Researcher: The binder, an antibody Fv, covers a largely helical face of ribonuclease VapC from unclassified Elusimicrobiota, where hydrophobic side chains lie beside acidic ones.

The target sequence is MKIIDASVICKWYIPEDGTPEALALLEDFTCKVERFAAPDLALYELASALRHNKNISFAKVASALENFVSLGIEIVAPNVALIKKAAQLAFTYNITIYDAVYAALAESLGCDFITADKKLHKKLSSLSFVKML

The starting design is VH: EVQLQESGPSLVKPSQTLSLTCSVTGDVPPFFPVSWIRKFPGNKLEYMGYISLPFGEFYHPSLKSRISITRDTSKNQHYLQLSSVTTEDTATYYCANSGPRYWGEGTLVTVSA VL: DIVLTQSPATLSVTPGDSVSLSCRASQSIRKFLHWYQQKSHESPRLLIKYAPKVPSGIPSRFSGSGSGTDFTLSINSVETEDFGMYFCQQTGTTPPTFGGGTKLEIK

Folding the sequences together gives this model.
């Protein structure tokens, strides 16, 4: 089980540096070697990332979101315990609760959080389960 | 388990378009990006490009003017077209998934007059 | 493009020997280096994904090390089935590129 965020997922749909590595992670999932989960926030963040790409139409954003949901990655709804843990991490590491919820979910499930966000990874570098893509 | 198989002509004349098909069979997931890689005589490998779902594509800069990679998801087929070929395009062509763990068997394409 | 230089070009060994194959990148690619084995008349086989990680199903005698620019594939106690070509690949910088290969052959 690994937690992934929009910085990883977006590379599946928009070719850029790190896309080969992101697709290698997707292969692990499709071959059933690995399981993924994400907080439901990841859907909003993916949509936002795609929306801000000047070369992507609404039809393409809609198609990517439908494709992503069809993959069957576990989407986790928030609960108070998760959000309290995210808030604790946000205060400790001076990050947003939105960024912290990924690490909070990974910690509660006892698994790694994989991100391609270098700034977030640096802020969370003391957490051994937060890994760069 | 997933299997990839390349198909197409083994001989192409200079200046023509090389067209290959990659057929993906087995337990194919709904998101299965495919890459094209070629191996020249002398064991040099070149990553040609890929297409991801639903619209992402990448082409090696040296091929960008001549290459097209497309797919038909209903058939689980991916297509490579390379226009204006020369004898320097003689190689074994592979399709592979983008991470790549699964490779096709490869198909030798010779470009000669 | 990132150039990957593999050395040696050919490595002749006896089964049971331990060997190391080198791959050097022209600039830092961090951990984004992969190793493939290709035997005669076969498709390439992934041995190492992300320099130190060994995918499940790969014999424990294979190991990878390195980061940045210098990477090593180690084979502890070579078996007769290990002879063939070994390629490194980088995916840290676009376009992805391959090394020229090392041929592992029986002495």
């Amino acid at each position: 089980m690994k937690i992934i965020d929009a910085s990883v997922i977006c590379k599946w749909y928009i070719p850029e540096d790190g896309t080969p590595e992101a697709l290698a992670l997707l292969e692990d999932f499709t071959c059933k070697v690995e399981r993924f989960a994400a907080p439901d926030l990841a859907l909003y963040e993916l949509a936002s990332a795609l929306r801000h790409n000047k070369n992507i139409s609404f039809a393409k954003v809609a198609s990517a979101l439908e494709n992503f949901v069809s993959l069957g990655i576990e989407i986790v709804a928030p609960n108070v315990a998760l959000i309290k843990k995210a808030a604790q991490l946000a205060f400790t590491y001076n990050i947003t609760i939105y960024d912290a919820v990924y690490a909070a979910l990974a910690e509660s499930l006892g698994c790694d959080f994989i991100t391609a966000d270098k700034k977030l990874h640096k802020k969370l570098s003391s957490l051994s389960f937060v890994k760069m893509l | 388990e997933v299997q990839l198989q390349e198909s197409g002509p083994s001989l192409v004349k200079p200046s023509q378009t090389l067209s290959l098909t990659c057929s993906v069979t087995g337990d194919v997931p709904p998101f299965f990006p495919v890459s094209w890689i070629r191996k020249f005589p002398g064991n040099k490998l070149e990553y040609m490009g890929y297409i991801s779902l639903p619209f992402g594509e990448f082409y090696h800069p040296s091929l960008k003017s001549r290459i097209s990679i497309t797919r038909d998801t209903s058939k689980n087929q991916h297509y490579l077209q390379l226009s204006s070929v020369t004898t320097e395009d003689t190689a074994t062509y592979y399709c592979a998934n983008s991470g790549p763990r699964y490779w096709g068997e490869g198909t030798l394409v010779t470009v000669s007059a | 493009d990132i150039v990957l230089t593999q050395s040696p070009a050919t490595l002749s060994v006896t089964p049971g020997d331990s060997v190391s194959l080198s791959c050097r990148a022209s600039q830092s690619i961090r951990k984004f280096l992969h190793w493939y084995q290709q035997k005669s008349h076969e498709s390439p086989r992934l041995l190492i994904k992300y320099a130190p990680k060994v995918p499940s199903g790969i014999p424990s005698r294979f190991s990878g090390s390195g980061s940045g620019t210098d990477f090593t594939l180690s084979i502890n106690s070579v078996e007769t089935e290990d002879f063939g070509m070994y390629f490194c690949q980088q995916t840290g910088t676009t376009p992805p590129t391959f090394g020229g290969g090392t041929k592992l052959e029986i002495k």

Modeller: Structures and binding changes here are all computed, and none is measured. Numbering runs sequentially along each chain; H: marks the heavy chain, L: the light, and unprefixed residues are the target's. Each candidate is compared with the reference, the best design so far.

Researcher: What does H:G99D do in CDR-H3?

Modeller: It ranks worse. H:Gly99 grazes Ala24 and Glu27, while the aspartate candidate has no reliable pose. A side chain may crowd this spot, especially an acidic one beside Glu27.

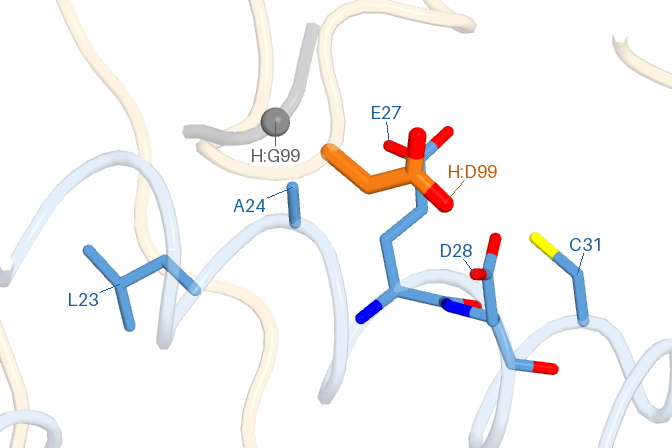
H:G99D laid onto the earlier pose near Ala24, Glu27 and Asp28, with the old side chain gray, the new orange and target residues blue. Each close-up shows one of several predicted models, with close polar atoms joined by dashes; the description keeps to bonds found in a majority of the models.

Researcher: And H:F55I with L:K49R, L:T91S and L:G92N?

Modeller: Predicted binding is essentially unchanged, so the reference stays. In CDR-H2, isoleucine keeps the phenylalanine's contacts with Tyr13, Ile56 and Lys60 and adds Ala64. Framework L:Arg49 retains the Asp28 salt bridge and reaches Ala24. In CDR-L3, L:Ser91 trades Pro20 packing for a hydrogen bond to Glu21, while L:Asn92 loses one. Gains and losses may cancel.

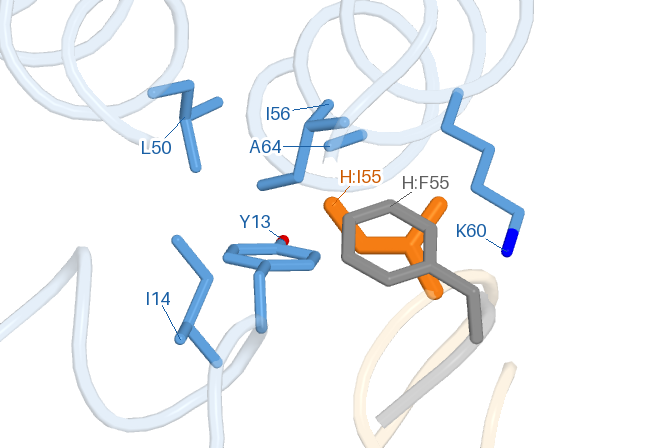
H:F55I beside Tyr13, Ile56, Lys60 and Ala64.

Researcher: What about H:F55G alone?

Modeller: This candidate is predicted to bind more weakly, and its placement is uncertain. Glycine has no side chain to set against Tyr13, Ile56 and Lys60, suggesting that hydrophobic bulk matters here.

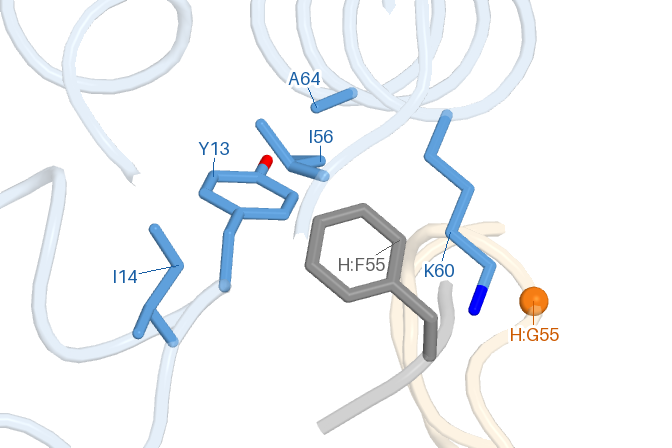
H:F55G near Tyr13, Ile56 and Lys60.

Researcher: How does H:P33S fare with H:G99E?

Modeller: The pair ranks worse, with no dependable pose. H:Pro33 in CDR-H1 rests on Leu23 and Leu26, which probably suit serine less, and glutamate again puts an acid near Glu27. Either could be responsible.

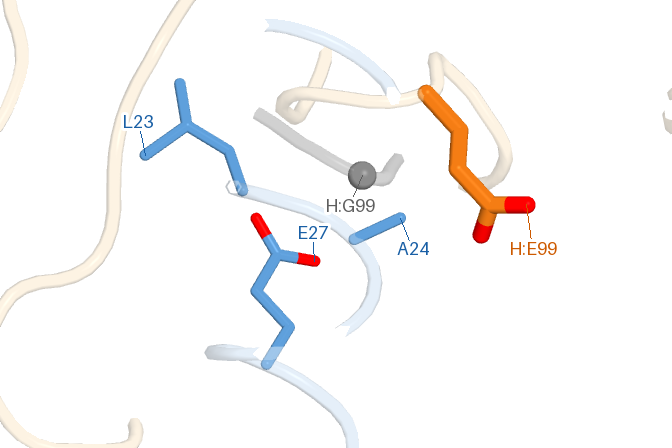
H:G99E near Leu23, Ala24 and Glu27.

Researcher: Does H:F58Y in CDR-H2 matter?

Modeller: It ranks about level and is not kept. Both rings only brush Pro15, so the added hydroxyl seems to have little to do. Elsewhere, H:Pro54 exchanges Ala64 for Asn67, and H:Ser98 gains a hydrogen bond to the Leu23 backbone.

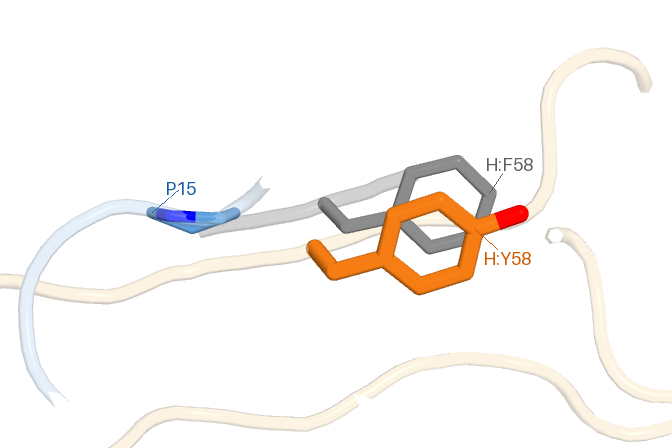
H:F58Y beside Pro15.

Researcher: What happens with H:L53H and L:Y50L?

Modeller: Predicted binding is reduced, and no clear pose emerges. H:Leu53 in CDR-H2 lightly touches Trp12, Tyr13 and Asn67, and histidine may be too polar there. In CDR-L2, leucine lacks the hydroxyl that could hydrogen-bond to the Glu21 backbone as L:Tyr50 does.

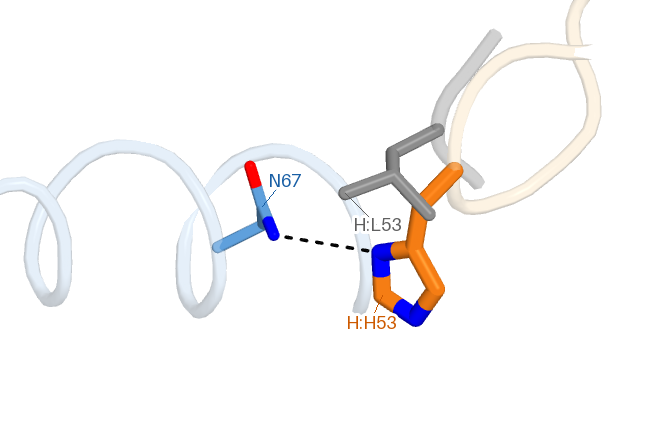
H:L53H near Asn67.

Researcher: And H:P29Y with H:P100N?

Modeller: That ranks worse too. H:Pro29 in CDR-H1 lies against Thr30, and H:Pro100 in CDR-H3 skims Glu27. Replacing both prolines may loosen the loops, but without a trustworthy pose the cause is open.

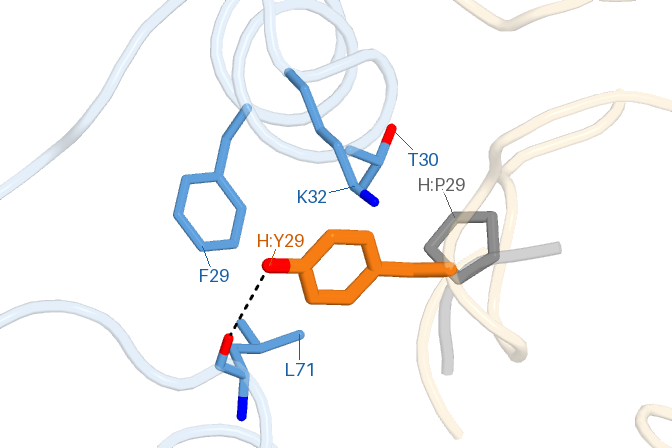
H:P29Y near Phe29, Thr30 and Lys32.

Researcher: What does H:S52L do in CDR-H2?

Modeller: It is predicted to bind more tightly and becomes the reference. Serine hydrogen-bonds to the Trp12 backbone; leucine gives that up and nestles against Tyr13, Ile14, Pro15 and Leu23. Covering this hydrophobic patch apparently outweighs the lost bond.

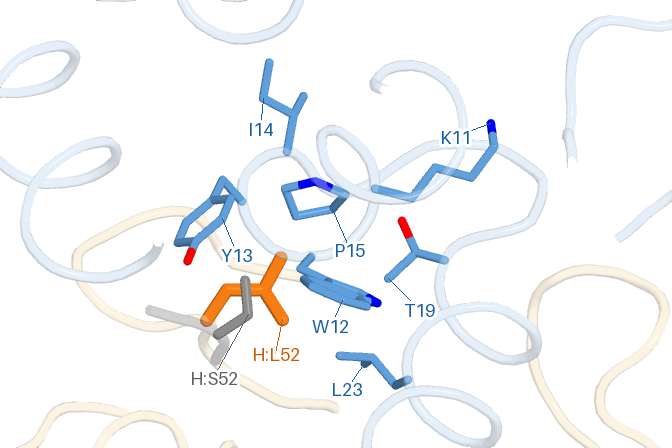
H:S52L among Trp12, Tyr13, Ile14, Pro15 and Leu23.

Researcher: How about H:L52Y, H:P54A, H:F55L and L:R30E?

Modeller: The candidate ranks far worse and cannot be placed with confidence. Tyrosine may be too large for the leucine's niche. The other substitutions disturb H:Pro54 on Tyr13, Ser63 and Ala64, H:Phe55 on Ile56, Lys60 and Ala64, and the hydrogen bond from L:Arg30 in CDR-L1 to the Leu133 backbone.

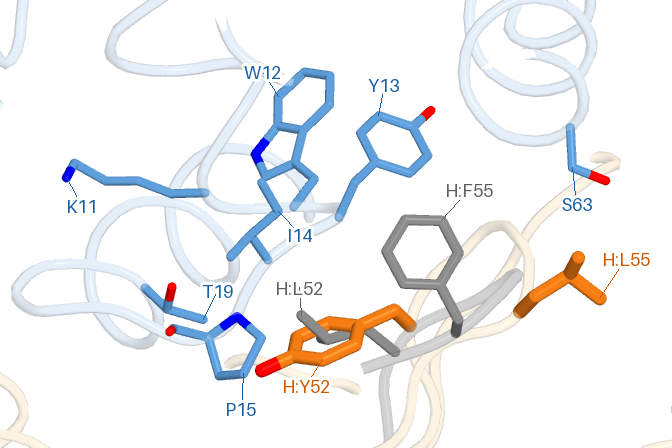
H:L52Y and H:F55L near Trp12, Tyr13, Pro15 and Ser63.

Researcher: And H:F55L with H:F58W, H:S98D and L:G92P?

Modeller: Predicted binding is greatly reduced, with the pose unresolved. H:Ser98 in CDR-H3 sits against Leu23, probably a poor neighbour for a charge. The phenylalanine at H:55 loses its ring, while H:Phe58 and L:Gly92 have only glancing contacts to lose. No single cause can be isolated.

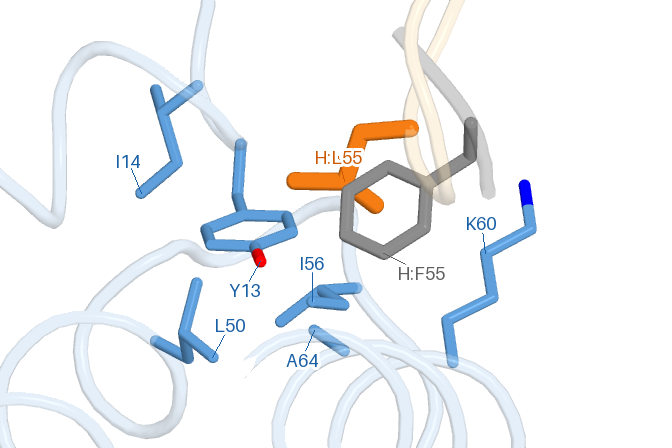
H:F55L near Ile56, Lys60 and Ala64.

Researcher: What comes of H:D27L with H:L52F?

Modeller: It ranks worse, without a convincing pose. H:Asp27 in CDR-H1 has no persistent target contact, so suspicion falls on H:52. A rigid ring may fit poorly where leucine meets Tyr13, Ile14, Pro15 and Leu23, though the pair does not prove it.

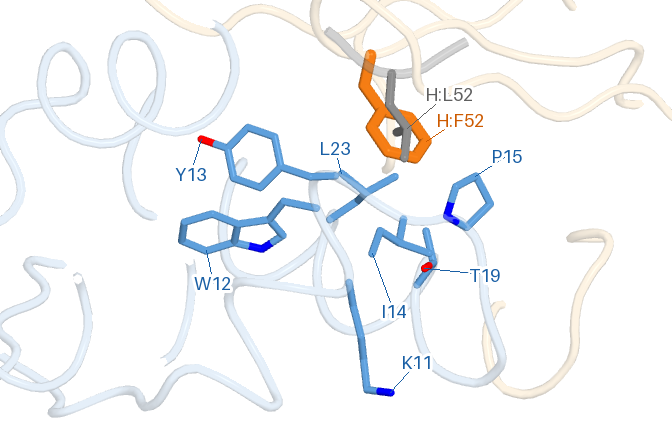
H:L52F among Tyr13, Ile14, Pro15 and Leu23.

Researcher: And H:Y50R, H:L52P, H:G56R and L:P96V?

Modeller: Weaker binding is predicted, and the arrangement is uncertain. Arginines replace H:Tyr50, which covers Pro15, Thr19 and Leu23, and H:Gly56, which skirts Tyr13 and Pro15. Together with losing H:Leu52, that plausibly spoils CDR-H2's hydrophobic fit. L:Pro96 on Pro20 is replaced as well.

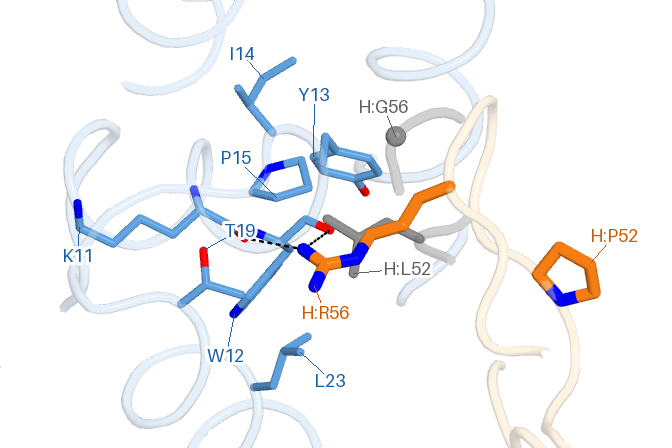
H:G56R and H:L52P near Tyr13, Ile14, Pro15 and Leu23.

Researcher: What about H:P29M with H:S98F?

Modeller: This ranks far better and is the new reference. Where proline meets only Thr30, methionine lies along Phe29, Thr30 and Lys32, with a backbone hydrogen bond to Thr30. H:Phe98 extends serine's Leu23 contact to Pro20 and Ala24, and its backbone bonds to Glu27. H:Asp27 gains a salt bridge with Lys32, although H:Phe31, H:Pro54 and H:Phe55 lose some packing. Both larger side chains seem to fill available space, so the credit is shared.

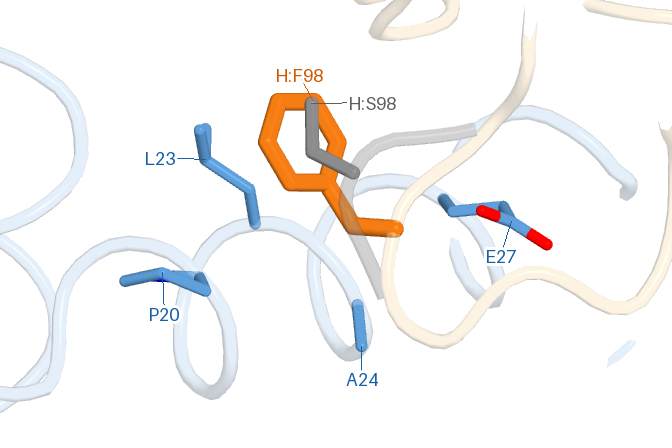
H:S98F near Pro20, Leu23, Ala24 and Glu27, with the old binder laid onto the new pose.

Researcher: How do H:M29R, H:F31A, H:L53N and L:G92T fare?

Modeller: Predicted binding is reduced, and the pose shifts. Arginine keeps methionine's packing partners and bonds to the Phe29 and Glu34 backbones. But H:Asn53 meets only Asn67, losing leucine's Trp12 backbone bond and its packing on Trp12, Tyr13, Leu26 and Leu71. H:Pro33 leaves Leu23 and Leu26, while H:31 and L:92 remain marginal contacts. The lost hydrophobic packing is a likely cost.

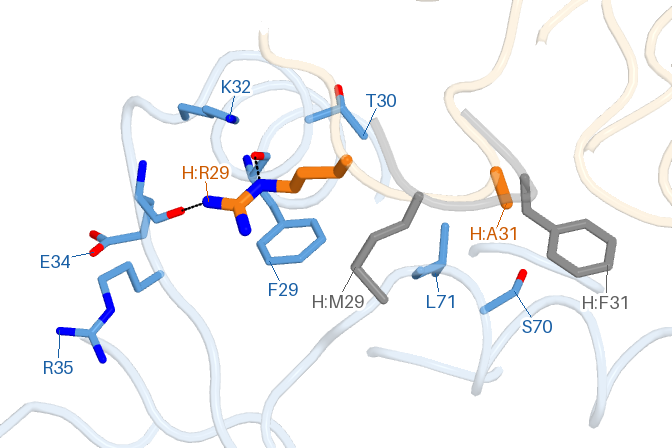
H:M29R and H:F31A near Phe29, Thr30, Lys32 and Leu71, with the old binder laid onto the new pose.

Researcher: And H:F55V with H:G99T?

Modeller: The pair ranks far worse. Neither original residue has a stable contact in this reference, whereas valine reaches Lys60 and threonine hydrogen-bonds to Glu27. However, H:Pro33 loses Leu23, H:Leu52 loses Ile14 and H:Phe98 loses Ala24. New local contacts may come at the expense of the surrounding fit.

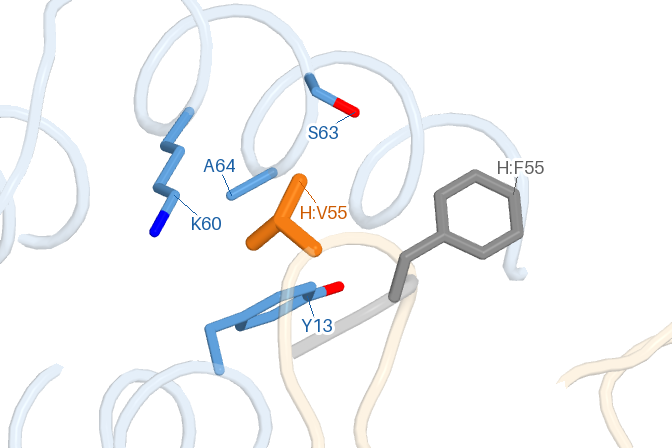
H:F55V near Tyr13, Lys60 and Ala64.

Researcher: What do H:P54D, L:F32K, L:G92T and L:T94L do?

Modeller: Predicted binding is improved, and all are kept. H:Asp54 preserves proline's packing on Tyr13, Ser63 and Asn67 while adding hydrogen bonds to Ser63 and the Ala64 backbone. In CDR-L1, L:Lys32 forms a salt bridge with Glu21, which phenylalanine only grazes. L:Thr92, like glycine, just brushes Asp17; L:Leu94 loses a backbone bond to it, and L:Thr91 lets go of Pro20 and Glu21. The new polar pairings plausibly outweigh these losses, though neither is tested alone.

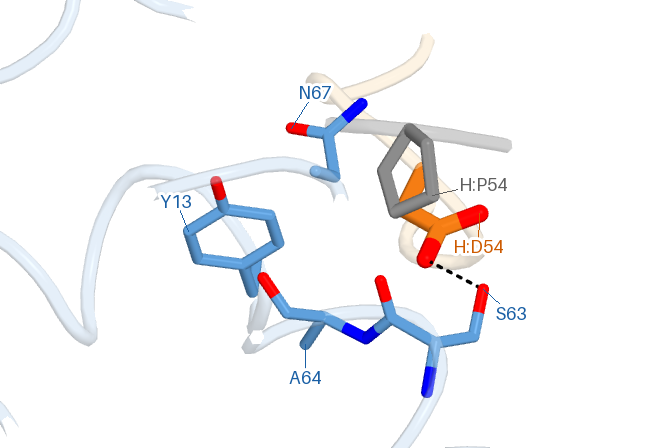
H:P54D beside Tyr13, Ser63, Ala64 and Asn67.

Researcher: Which design is best overall?

Modeller: That last candidate, which ranks far better than the start and has a confidently predicted interface. It carries H:P29M, H:S52L, H:P54D, H:S98F, L:F32K, L:G92T and L:T94L.

Its sequence is VH: EVQLQESGPSLVKPSQTLSLTCSVTGDVMPFFPVSWIRKFPGNKLEYMGYILLDFGEFYHPSLKSRISITRDTSKNQHYLQLSSVTTEDTATYYCANFGPRYWGEGTLVTVSA VL: DIVLTQSPATLSVTPGDSVSLSCRASQSIRKKLHWYQQKSHESPRLLIKYAPKVPSGIPSRFSGSGSGTDFTLSINSVETEDFGMYFCQQTTTLPPTFGGGTKLEIK

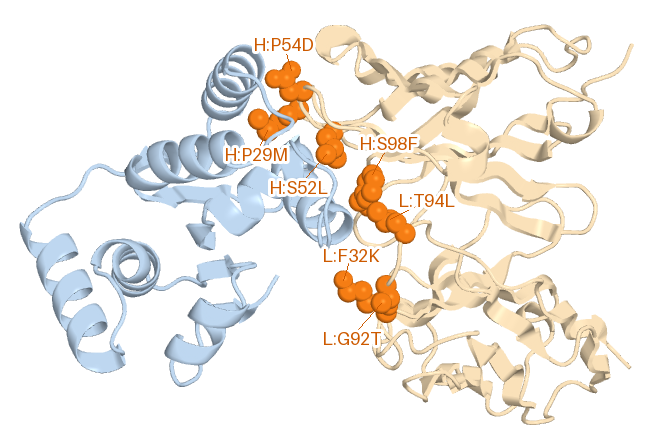
The whole final complex, with the target pale blue, the binder pale orange and side chains that differ from the start as orange spheres.

Researcher: What does this target want from a binder?

Modeller: The predictions favor hydrophobic coverage led by the heavy chain. Leucine at H:52, the only improvement isolated by a single substitution, covers Trp12 through Pro15 and Leu23, flanked by H:Tyr50 and H:Leu53. Phenylalanine at H:98 covers Pro20, Leu23 and Ala24, methionine at H:29 lies along Phe29, Thr30 and Lys32, and H:55 suits a bulky hydrophobe facing Ile56 and Lys60.

Polar groups are favored where they have partners: H:Asp27 with Lys32, H:Asp54 with Ser63, L:Lys32 with Glu21, and H:Asn97 and the CDR-H3 backbone with Glu27.

The predictions argue against glycine at H:55 and against replacing H:Gly99, where every substitution tried appears in a poorer candidate. More tentatively, since the evidence comes from combinations, they disfavor rings at H:52, polar side chains at H:53 and an acid at H:98.